Replacements in a minibinder against a Bacillota DUF5301 protein

The starting design is a 63-residue minibinder that lays two helices and their connecting loop against the strands and neighbouring loops of its target, a DUF5301 domain-containing protein from Bacillota. Every structure and binding outcome here is computed, not measured.

Target: MKSIVLIQKKTIQELTDQDAIADIATLLKGKKTQQESINNTPFNVSQKIRLEFHSKYGDITFIYLYKKDNQYYIEEPYNGIYQMSEDEYNSITRYLR

Starting design: LSPEARRIIRNYYRVPDEALRGVREARAAGGGFPVVELSDEILAASTRAVQELIDLQHALRNQ

A model of the two together, with the target as the first chain:
């Protein structure tokens, strides 16, 4: 994994530190929900973060984090929706201040 | 690939490079990993490019 780009609202950060990347990857191992991902972007959600995982070979994977109904979620568009804890979400938002 | 697909792919690569230039320049100048605020124009272009690329990836997976 070459880098992770994080975007929330107008704020952007790029991480190239491999320890930070590994830590984020560990935090994204959420529990699968029964909800299906049927849109390219979550809507009607709050605190939305876009993550872009850039490989060394130019591949890019997109993941969204967000709050909905007082729960925090990880959504890989068209692939799945997973639940994460508030503490895990806050650990990631720390990279955006 | 169709002309539209080629446009989507080309546009995506162009827009992330532009969005990240400010971050990389700020990092070089400050010596750390500062966050940067995007202009409304760059944010909108990046959002559209990402949505189109996600849909293209999905469509190609289903062919």
């Amino acid at each position: 994994m070459k880098s992770i780009v994080l975007i929330q609202k107008k704020t952007i950060q790029e991480l190239t530190d491999q320890d930070a990347i590994a830590d984020i990857a560990t935090l994204l191992k959420g529990k699968k929900t029964q909800q299906e991902s049927i849109n390219n972007t979550p809507f009607n959600v709050s605190q939305k973060i876009r993550l872009e995982f850039h490989s060394k070979y130019g591949d890019i994977t997109f993941i969204y984090l967000y709050k909905k109904d007082n729960q925090y979620y990880i959504e890989e568009p068209y692939n799945g929706i997973y639940q994460m804890s508030e503490d895990e979400y806050n650990s990631i938002t720390r990279y955006l201040r | 690939l169709s002309p539209e697909a080629r446009r989507i792919i080309r546009n995506y690569y162009r827009v992330p490079d532009e969005a990240l230039r400010g971050v990389r320049e700020a990092r070089a100048a400050g010596g750390g990993f500062p966050v940067v605020e995007l202009s409304d124009e760059i944010l909108a272009a990046s959002t559209r490019a990402v949505q189109e690329l996600i849909d293209l990836q999905h469509a190609l997976r289903n062919q």

The binder's first helix sets Y12 against target I60 and F62, and L20 against target V5, I12 and E14. Its loop pairs backbone to backbone with target K10 and I12. Its second helix runs from target K10, past R50 and F62, to N40 and Y78. Each mutant is made from, and compared with, the best design so far, called the template.

What does L38K/L43E/V50A do to the starting design?

Prediction: It gives a far poorer predicted binder, with no reliable placement. In the template, L38 covers target K10 and I12, L43 meets target K9 and K10, and V50 rests on target R50 and F62. Adding charges and shortening the valine probably strips away nonpolar packing.

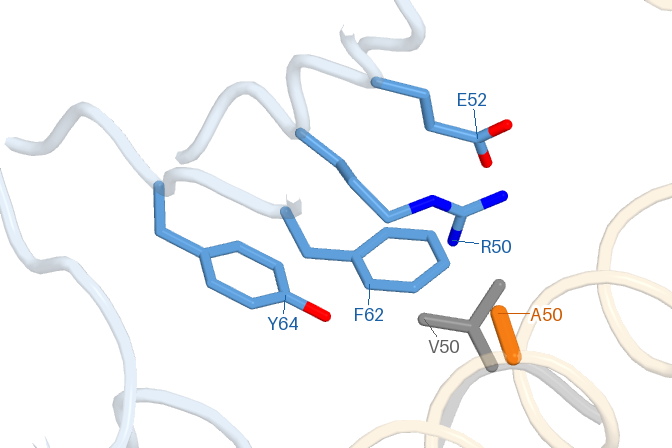
V50A overlaid on the template's pose, with the old side chain gray, the new one orange, and target R50, E52, F62 and Y64 blue. Dashes in these pictures mark polar contacts in a single prediction; the text goes by what most predictions agree on, which may be fewer bonds.

How does L20V/L43I, with one replacement in each helix, fare?

Prediction: The predicted effect is strongly negative, and the binding position becomes uncertain. Binder L20 lies on target V5, I12 and E14, and binder L43 on target K9 and K10. Both replacements stay nonpolar but branch nearer the backbone, so shape may matter.

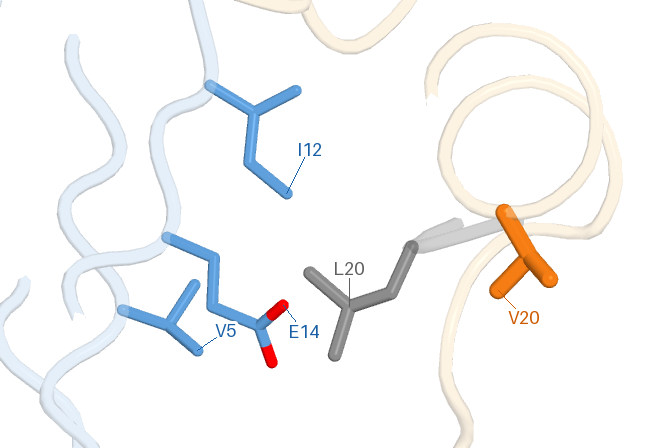
L20V overlaid on the template's pose, beside target V5, I12 and E14.

What if F33R/Q51R puts arginines in the loop and second helix?

Prediction: This is a much poorer predicted binder, lacking a dependable pose. Template F33 makes a backbone hydrogen bond to target Q13, while Q51 touches target N40 and hydrogen-bonds to target T41. These contacts do not explain the drop.

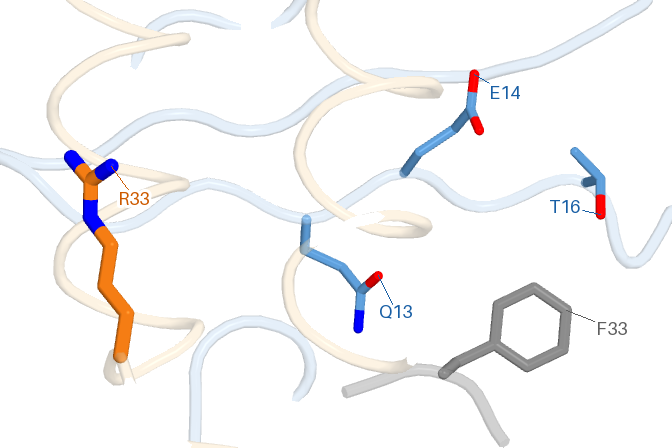
F33R overlaid on the template's pose, near target Q13, E14 and T16.

What follows from shortening two side chains with L38A/Q51N?

Prediction: The mutant is a poorer predicted binder. Its A38 keeps the backbone bond to target K10 and still touches I12, but stops packing against K10. Binder N51 retains target N40 and loses the hydrogen bond to T41, while binder L20 loses target I12. Reduced reach plausibly loosens the fit.

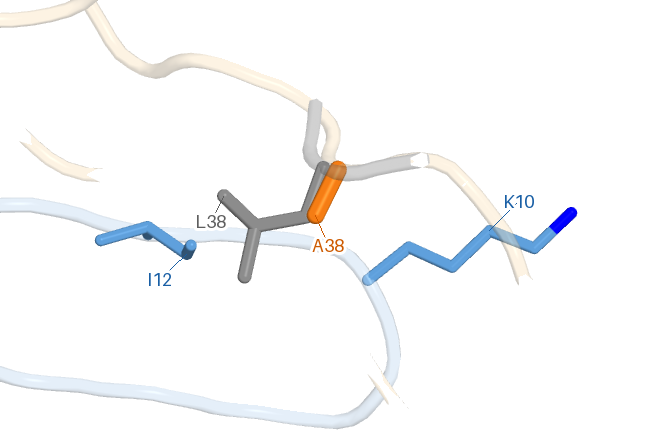
L38A with target K10 and I12.

How does P16R/Q51R, an arginine in each helix, compare?

Prediction: It is a far better predicted binder and becomes the template. Where P16 has no steady contact, binder R16 leans on target V5 and forms a salt bridge with E52, despite the nearby positive charge of target R50. Removing proline may also steady the helix. Binder R51 keeps target N40 but gives up the bond to T41. The new contacts suggest a role for R16, though neither replacement is tested alone.

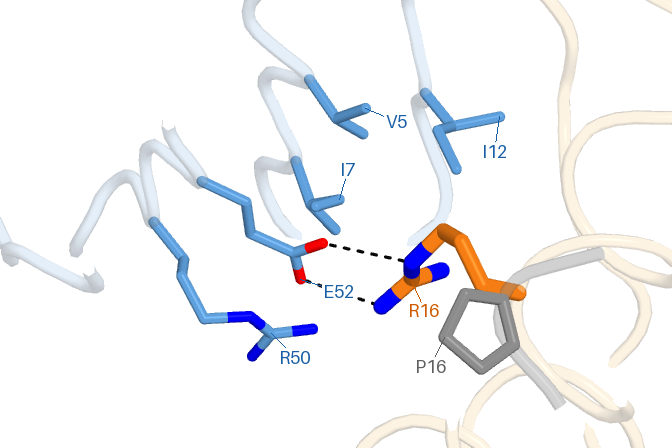
P16R with target V5, I7, I12, R50 and E52.

What happens when F33R/T47D adds opposite charges to the loop and second helix?

Prediction: The predicted effect is large and negative, with no trustworthy pose. Neither F33 nor T47 steadily touches the target in this template, so lost contacts offer no explanation.

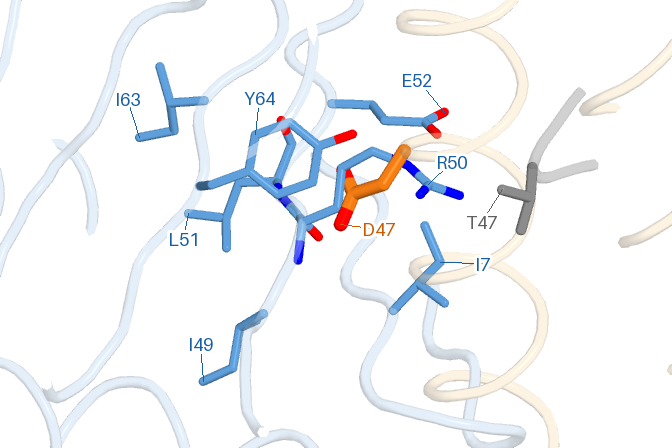
T47D overlaid on the template's pose, near target I7, R50, E52 and Y64.

What about Y12I/V36F/R61L, spread over both helices and the loop?

Prediction: A far poorer predicted binder results, its placement unresolved. Template Y12 hydrogen-bonds to target E52 and H54 and lies against H54, I60 and F62. Isoleucine has neither its ring nor its hydroxyl, a likely cost. Binder V36 pairs with the backbone of target I12 and binder R61 grazes target N79, so their replacements may contribute too.

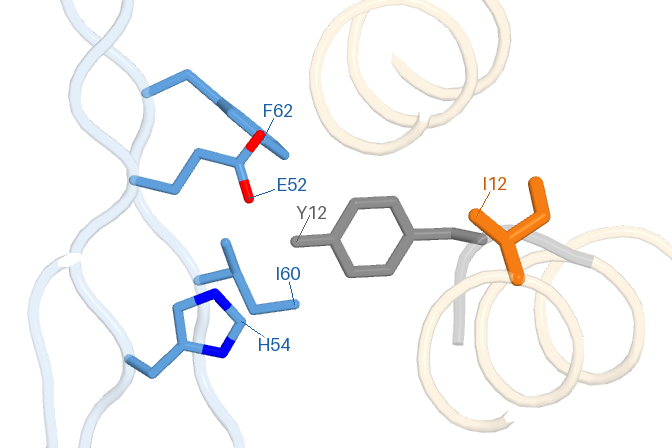
Y12I overlaid on the template's pose, beside target E52, H54, I60 and F62.

What does E37I/D40E do where the loop joins the second helix?

Prediction: Its predicted effect is strongly negative, leaving no convincing pose. Binder E37 rests against target K10, with which binder D40 forms a salt bridge. Isoleucine removes one negative charge near that lysine, and the longer glutamate may misplace the other.

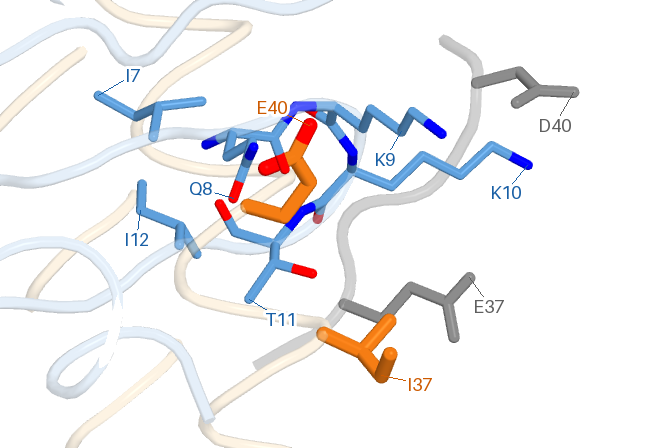
D40E and E37I overlaid on the template's pose, near target K9, K10, T11 and I12.

How does F33R/T47D/V50T, which makes three positions more polar, perform?

Prediction: The predicted effect is positive, and this mutant becomes the template. Binder R33 gains a backbone hydrogen bond to target Q13, packing against L15 and a salt bridge with D17. Binder D47 gains a salt bridge with target R50, while binder T50 rests on target R50 and F62 just as valine does.

Only V50T separates this mutant from the much poorer predicted binder F33R/T47D, so threonine makes the difference in that setting. Its unchanged contacts do not show why, although a valine-sized polar group may suit the neighbouring charged pair.

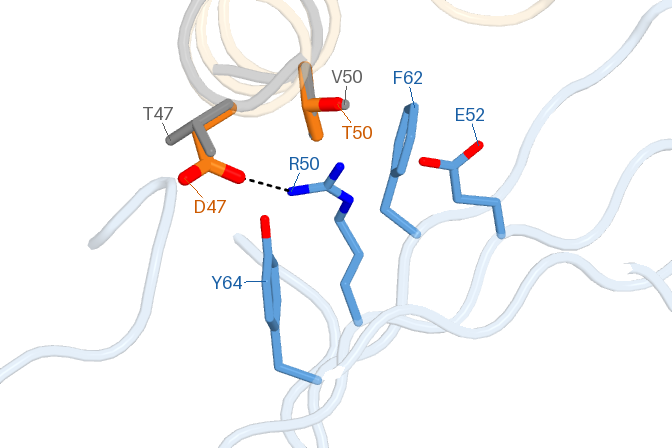
V50T and T47D with target R50, E52, F62 and Y64.

What if Y13A/L20F shrinks one side chain of the first helix and enlarges another?

Prediction: The mutant is a far poorer predicted binder and cannot be placed reliably. Template Y13 hydrogen-bonds to the backbone of target G58 and covers I60, probably beyond alanine's reach. Phenylalanine may also crowd target V5, I12 and E14, where leucine fits.

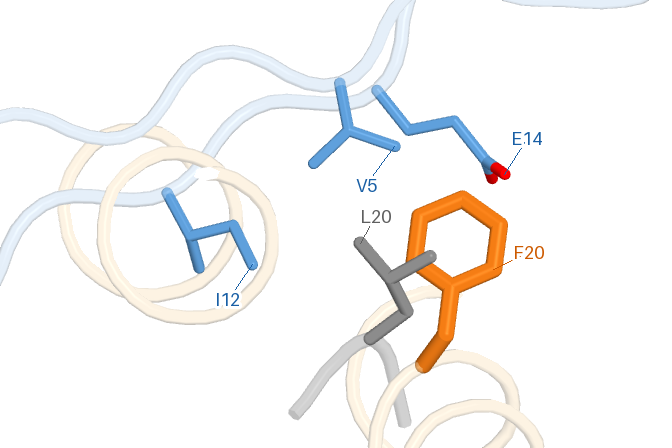
L20F overlaid on the template's pose, beside target V5, I12 and E14.

Where does P34D/V35I/D55E, in the loop and second helix, lead?

Prediction: It leads to a much poorer predicted binder with an uncertain pose. Template P34 only brushes the target, but V35 nestles among target T11, Q13, L96 and R97, and binder D55 hydrogen-bonds to target N40 and Y78. Longer side chains could upset both sites, and losing proline could slacken the loop.

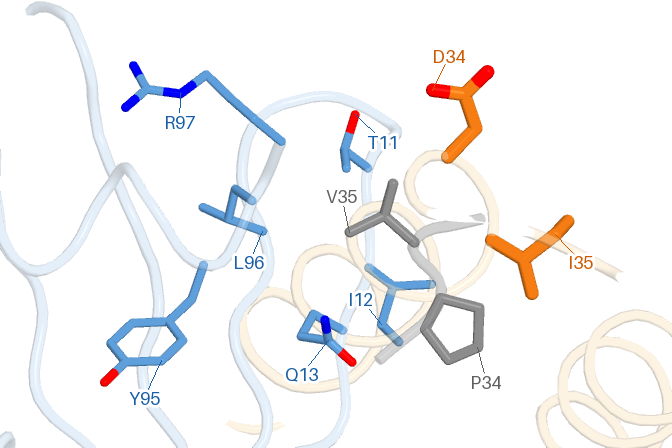
V35I and P34D overlaid on the template's pose, near target T11, Q13, L96 and R97.

How does the template respond to Y13A/I54L/R61S, which alters both helices?

Prediction: The predicted effect is sharply negative, and the docking position is left in doubt. Alanine again removes the tyrosine that reaches target G58 and I60. Binder I54 fits among target N40, F62, P77 and Y78, where leucine's different branching may sit less well. Binder R61 only skims target P77 and Y78. The cost cannot be assigned to any one replacement.

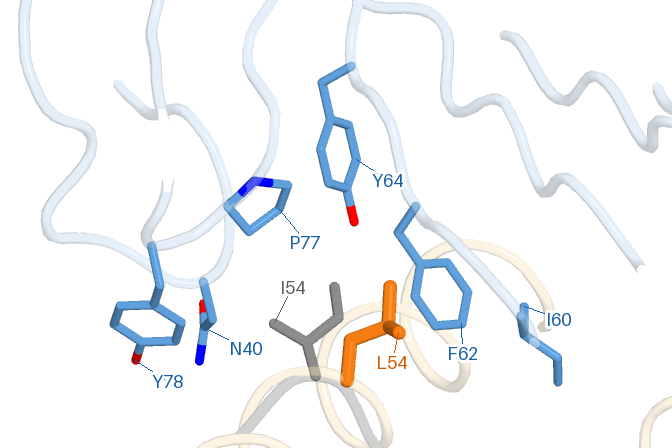
I54L overlaid on the template's pose, beside target N40, F62, P77 and Y78.

What comes of changing all three segments with R27N/V35M/I54F?

Prediction: The result is a far poorer predicted binder. Its N27 scarcely reaches target E14, losing arginine's salt bridge and hydrogen bond. Binder M35 holds none of valine's contacts, and binder F54 keeps target N40, F62 and P77 but loses Y78. Although binder V36 gains packing against target I12, binder R33 releases target L15 and D17, and binder L43 releases target K9, suggesting that the disturbance spreads.

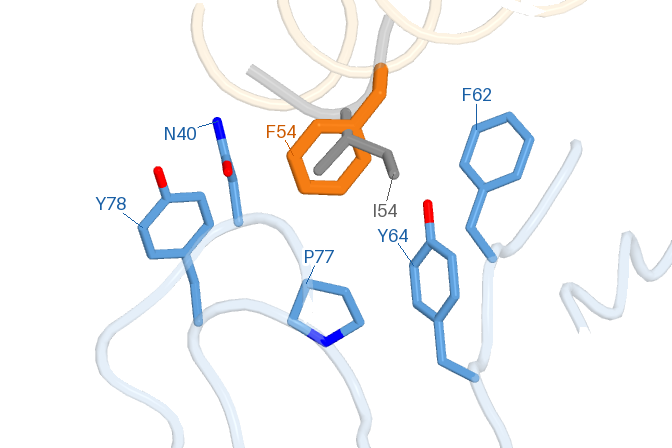
I54F with target N40, F62, Y64, P77 and Y78.

What if V35I/V36A enlarges one loop valine and trims its neighbour?

Prediction: The predicted effect is heavily negative, with no settled pose. Binder V35 sits against target T11, Q13, L96 and R97, where space may be tight. Binder V36 bonds to target I12 through the backbone. Alanine could make that bond too, but it favors an extended strand less than valine does, which may weaken the pairing.

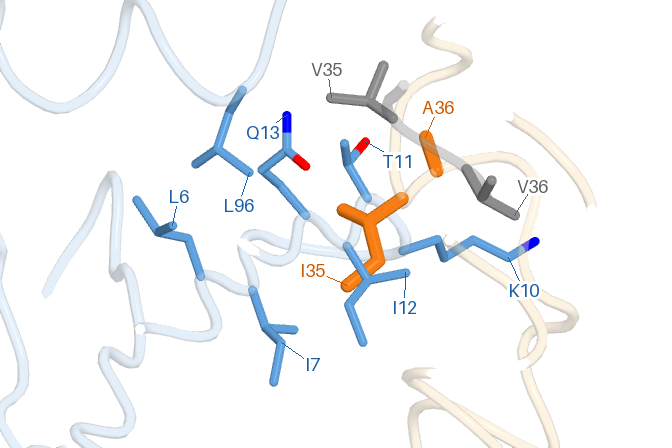
V35I and V36A overlaid on the template's pose, near target T11, I12, Q13 and L96.

How does D40Q/S46M, early in the second helix, turn out?

Prediction: It is a much poorer predicted binder, and where it sits is unclear. Binder D40 forms a salt bridge with target K10, and binder S46 hydrogen-bonds to target R50. Glutamine lacks the charge and methionine lacks the hydroxyl, so both basic target residues probably lose a well-matched partner.

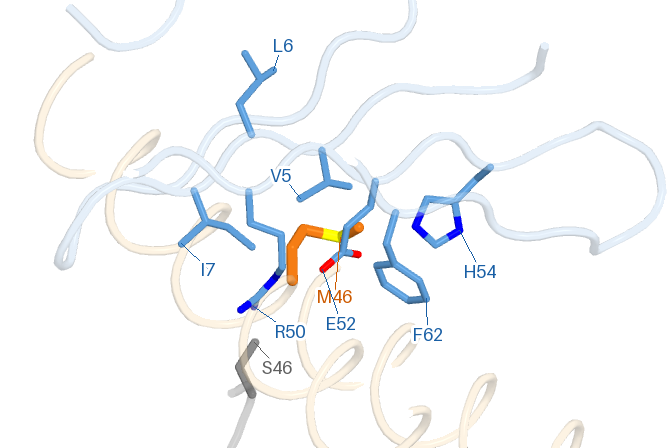
S46M overlaid on the template's pose, near target V5, I7, R50 and E52.

What happens when L38Q/L43W exchanges two leucines for an amide and an aromatic ring?

Prediction: The predicted effect is strongly negative, and no dependable placement emerges. Binder L38 and L43 together cover target I12 and the lysines K9 and K10, whose long carbon chains offer nonpolar surface. Glutamine may be too polar for that patch and tryptophan too bulky.

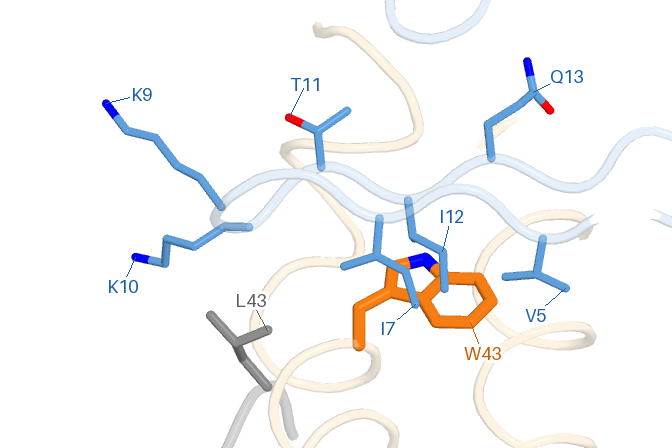
L43W overlaid on the template's pose, near target I7, K9, K10 and I12.

What about L20F/D40K/S46D, which adds a ring and changes two charges?

Prediction: This makes a far poorer predicted binder without a credible pose. Lysine replaces the aspartate paired with target K10, setting like charges side by side, and phenylalanine may again overfill leucine's place on target V5, I12 and E14. Binder D46 could in principle attract target R50, serine's hydrogen-bond partner, but its own effect cannot be separated here.

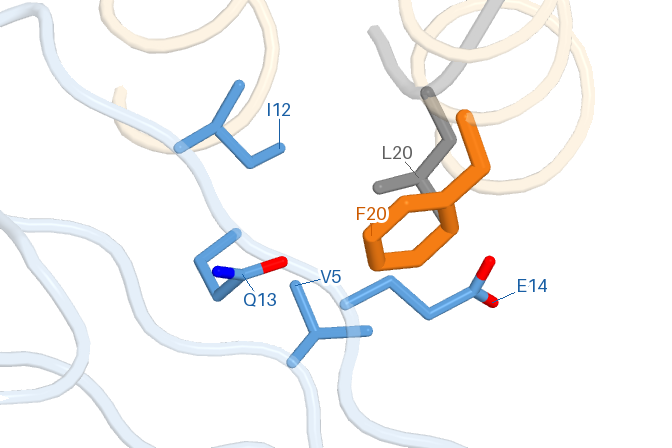
L20F overlaid on the template's pose, beside target V5, I12, Q13 and E14.

What do the two alanines of D40A/T50A bring to the second helix?

Prediction: Their predicted effect is large and negative, leaving the pose uncertain. Alanine suits a helix, but it cannot keep the salt bridge from binder D40 to target K10, and it probably covers less of target R50 and F62 than binder T50 does.

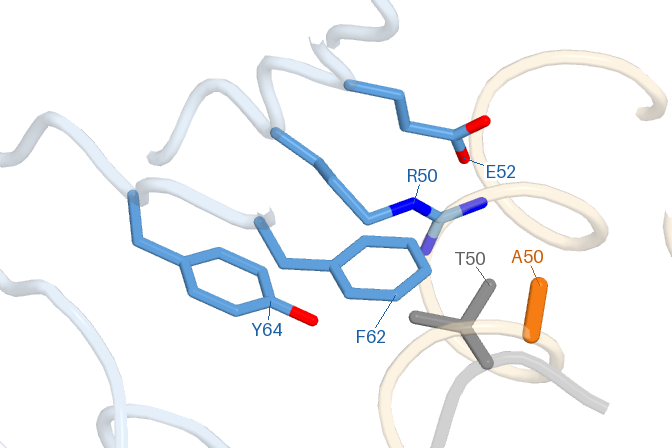
T50A overlaid on the template's pose, beside target R50, E52, F62 and Y64.

How does Y12F/T50A, which makes a position in each helix less polar, compare?

Prediction: It is a much poorer predicted binder, with no firm placement. Phenylalanine retains the ring with which binder Y12 meets target I60 and F62, but lacks the hydroxyl for hydrogen bonds to target E52 and H54. Alanine again shortens the side chain facing target R50 and F62. Either loss, or both, could account for the drop.

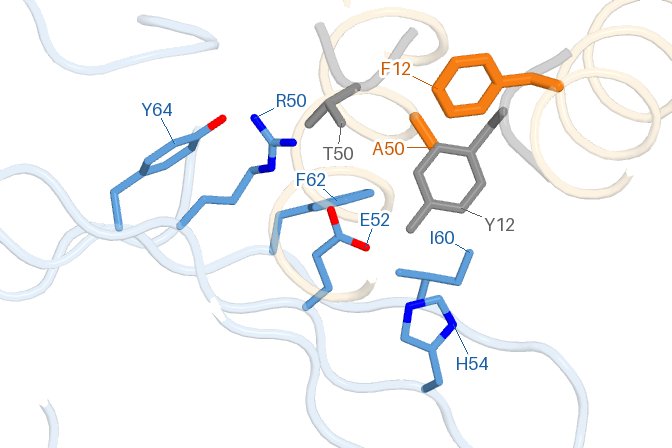
Y12F and T50A overlaid on the template's pose, near target R50, E52, H54, I60 and F62.

The best design overall carries P16R/F33R/T47D/V50T/Q51R. It is a far better predicted binder than the starting design, and its interface is modelled with confidence.

Final design: LSPEARRIIRNYYRVRDEALRGVREARAAGGGRPVVELSDEILAASDRATRELIDLQHALRNQ

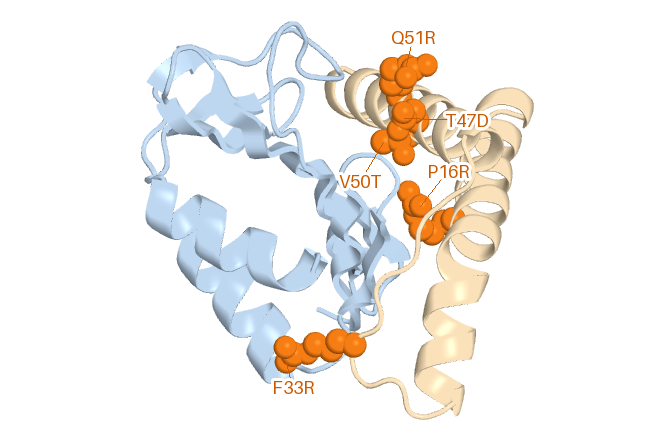
The whole final complex, with the target pale blue, the binder pale orange, and the side chains that differ from the start as orange spheres.

What, then, does this target want from a binder? Because the replacements come in groups, most lessons about single positions are inferences. The predictions favor tyrosines at binder positions 12 and 13, combining packing around target I60 with hydrogen bonds. They favor closely fitted aliphatic side chains at binder L20, V35, L38, L43 and I54, and a loop whose V36 and L38 pair with the target's backbone.

Around that packing, they favor complementary charges: binder R24 and R27 with target E14, binder R33 with target D17, binder D40 with target K10, and binder D47 with target R50. Binder R33 and D47 bring a predicted gain only alongside threonine at position 50. Short polar side chains at binder S46 and D55 supply hydrogen bonds. Arginines at binder positions 16 and 51 are favored as a pair, although R16 is not among the final design's steady contacts.

The predictions disfavor combinations that resize or rebranch the fitted nonpolar side chains, make the leucines polar, strip the tyrosines of their rings or hydroxyls, or replace the aspartate facing target K10.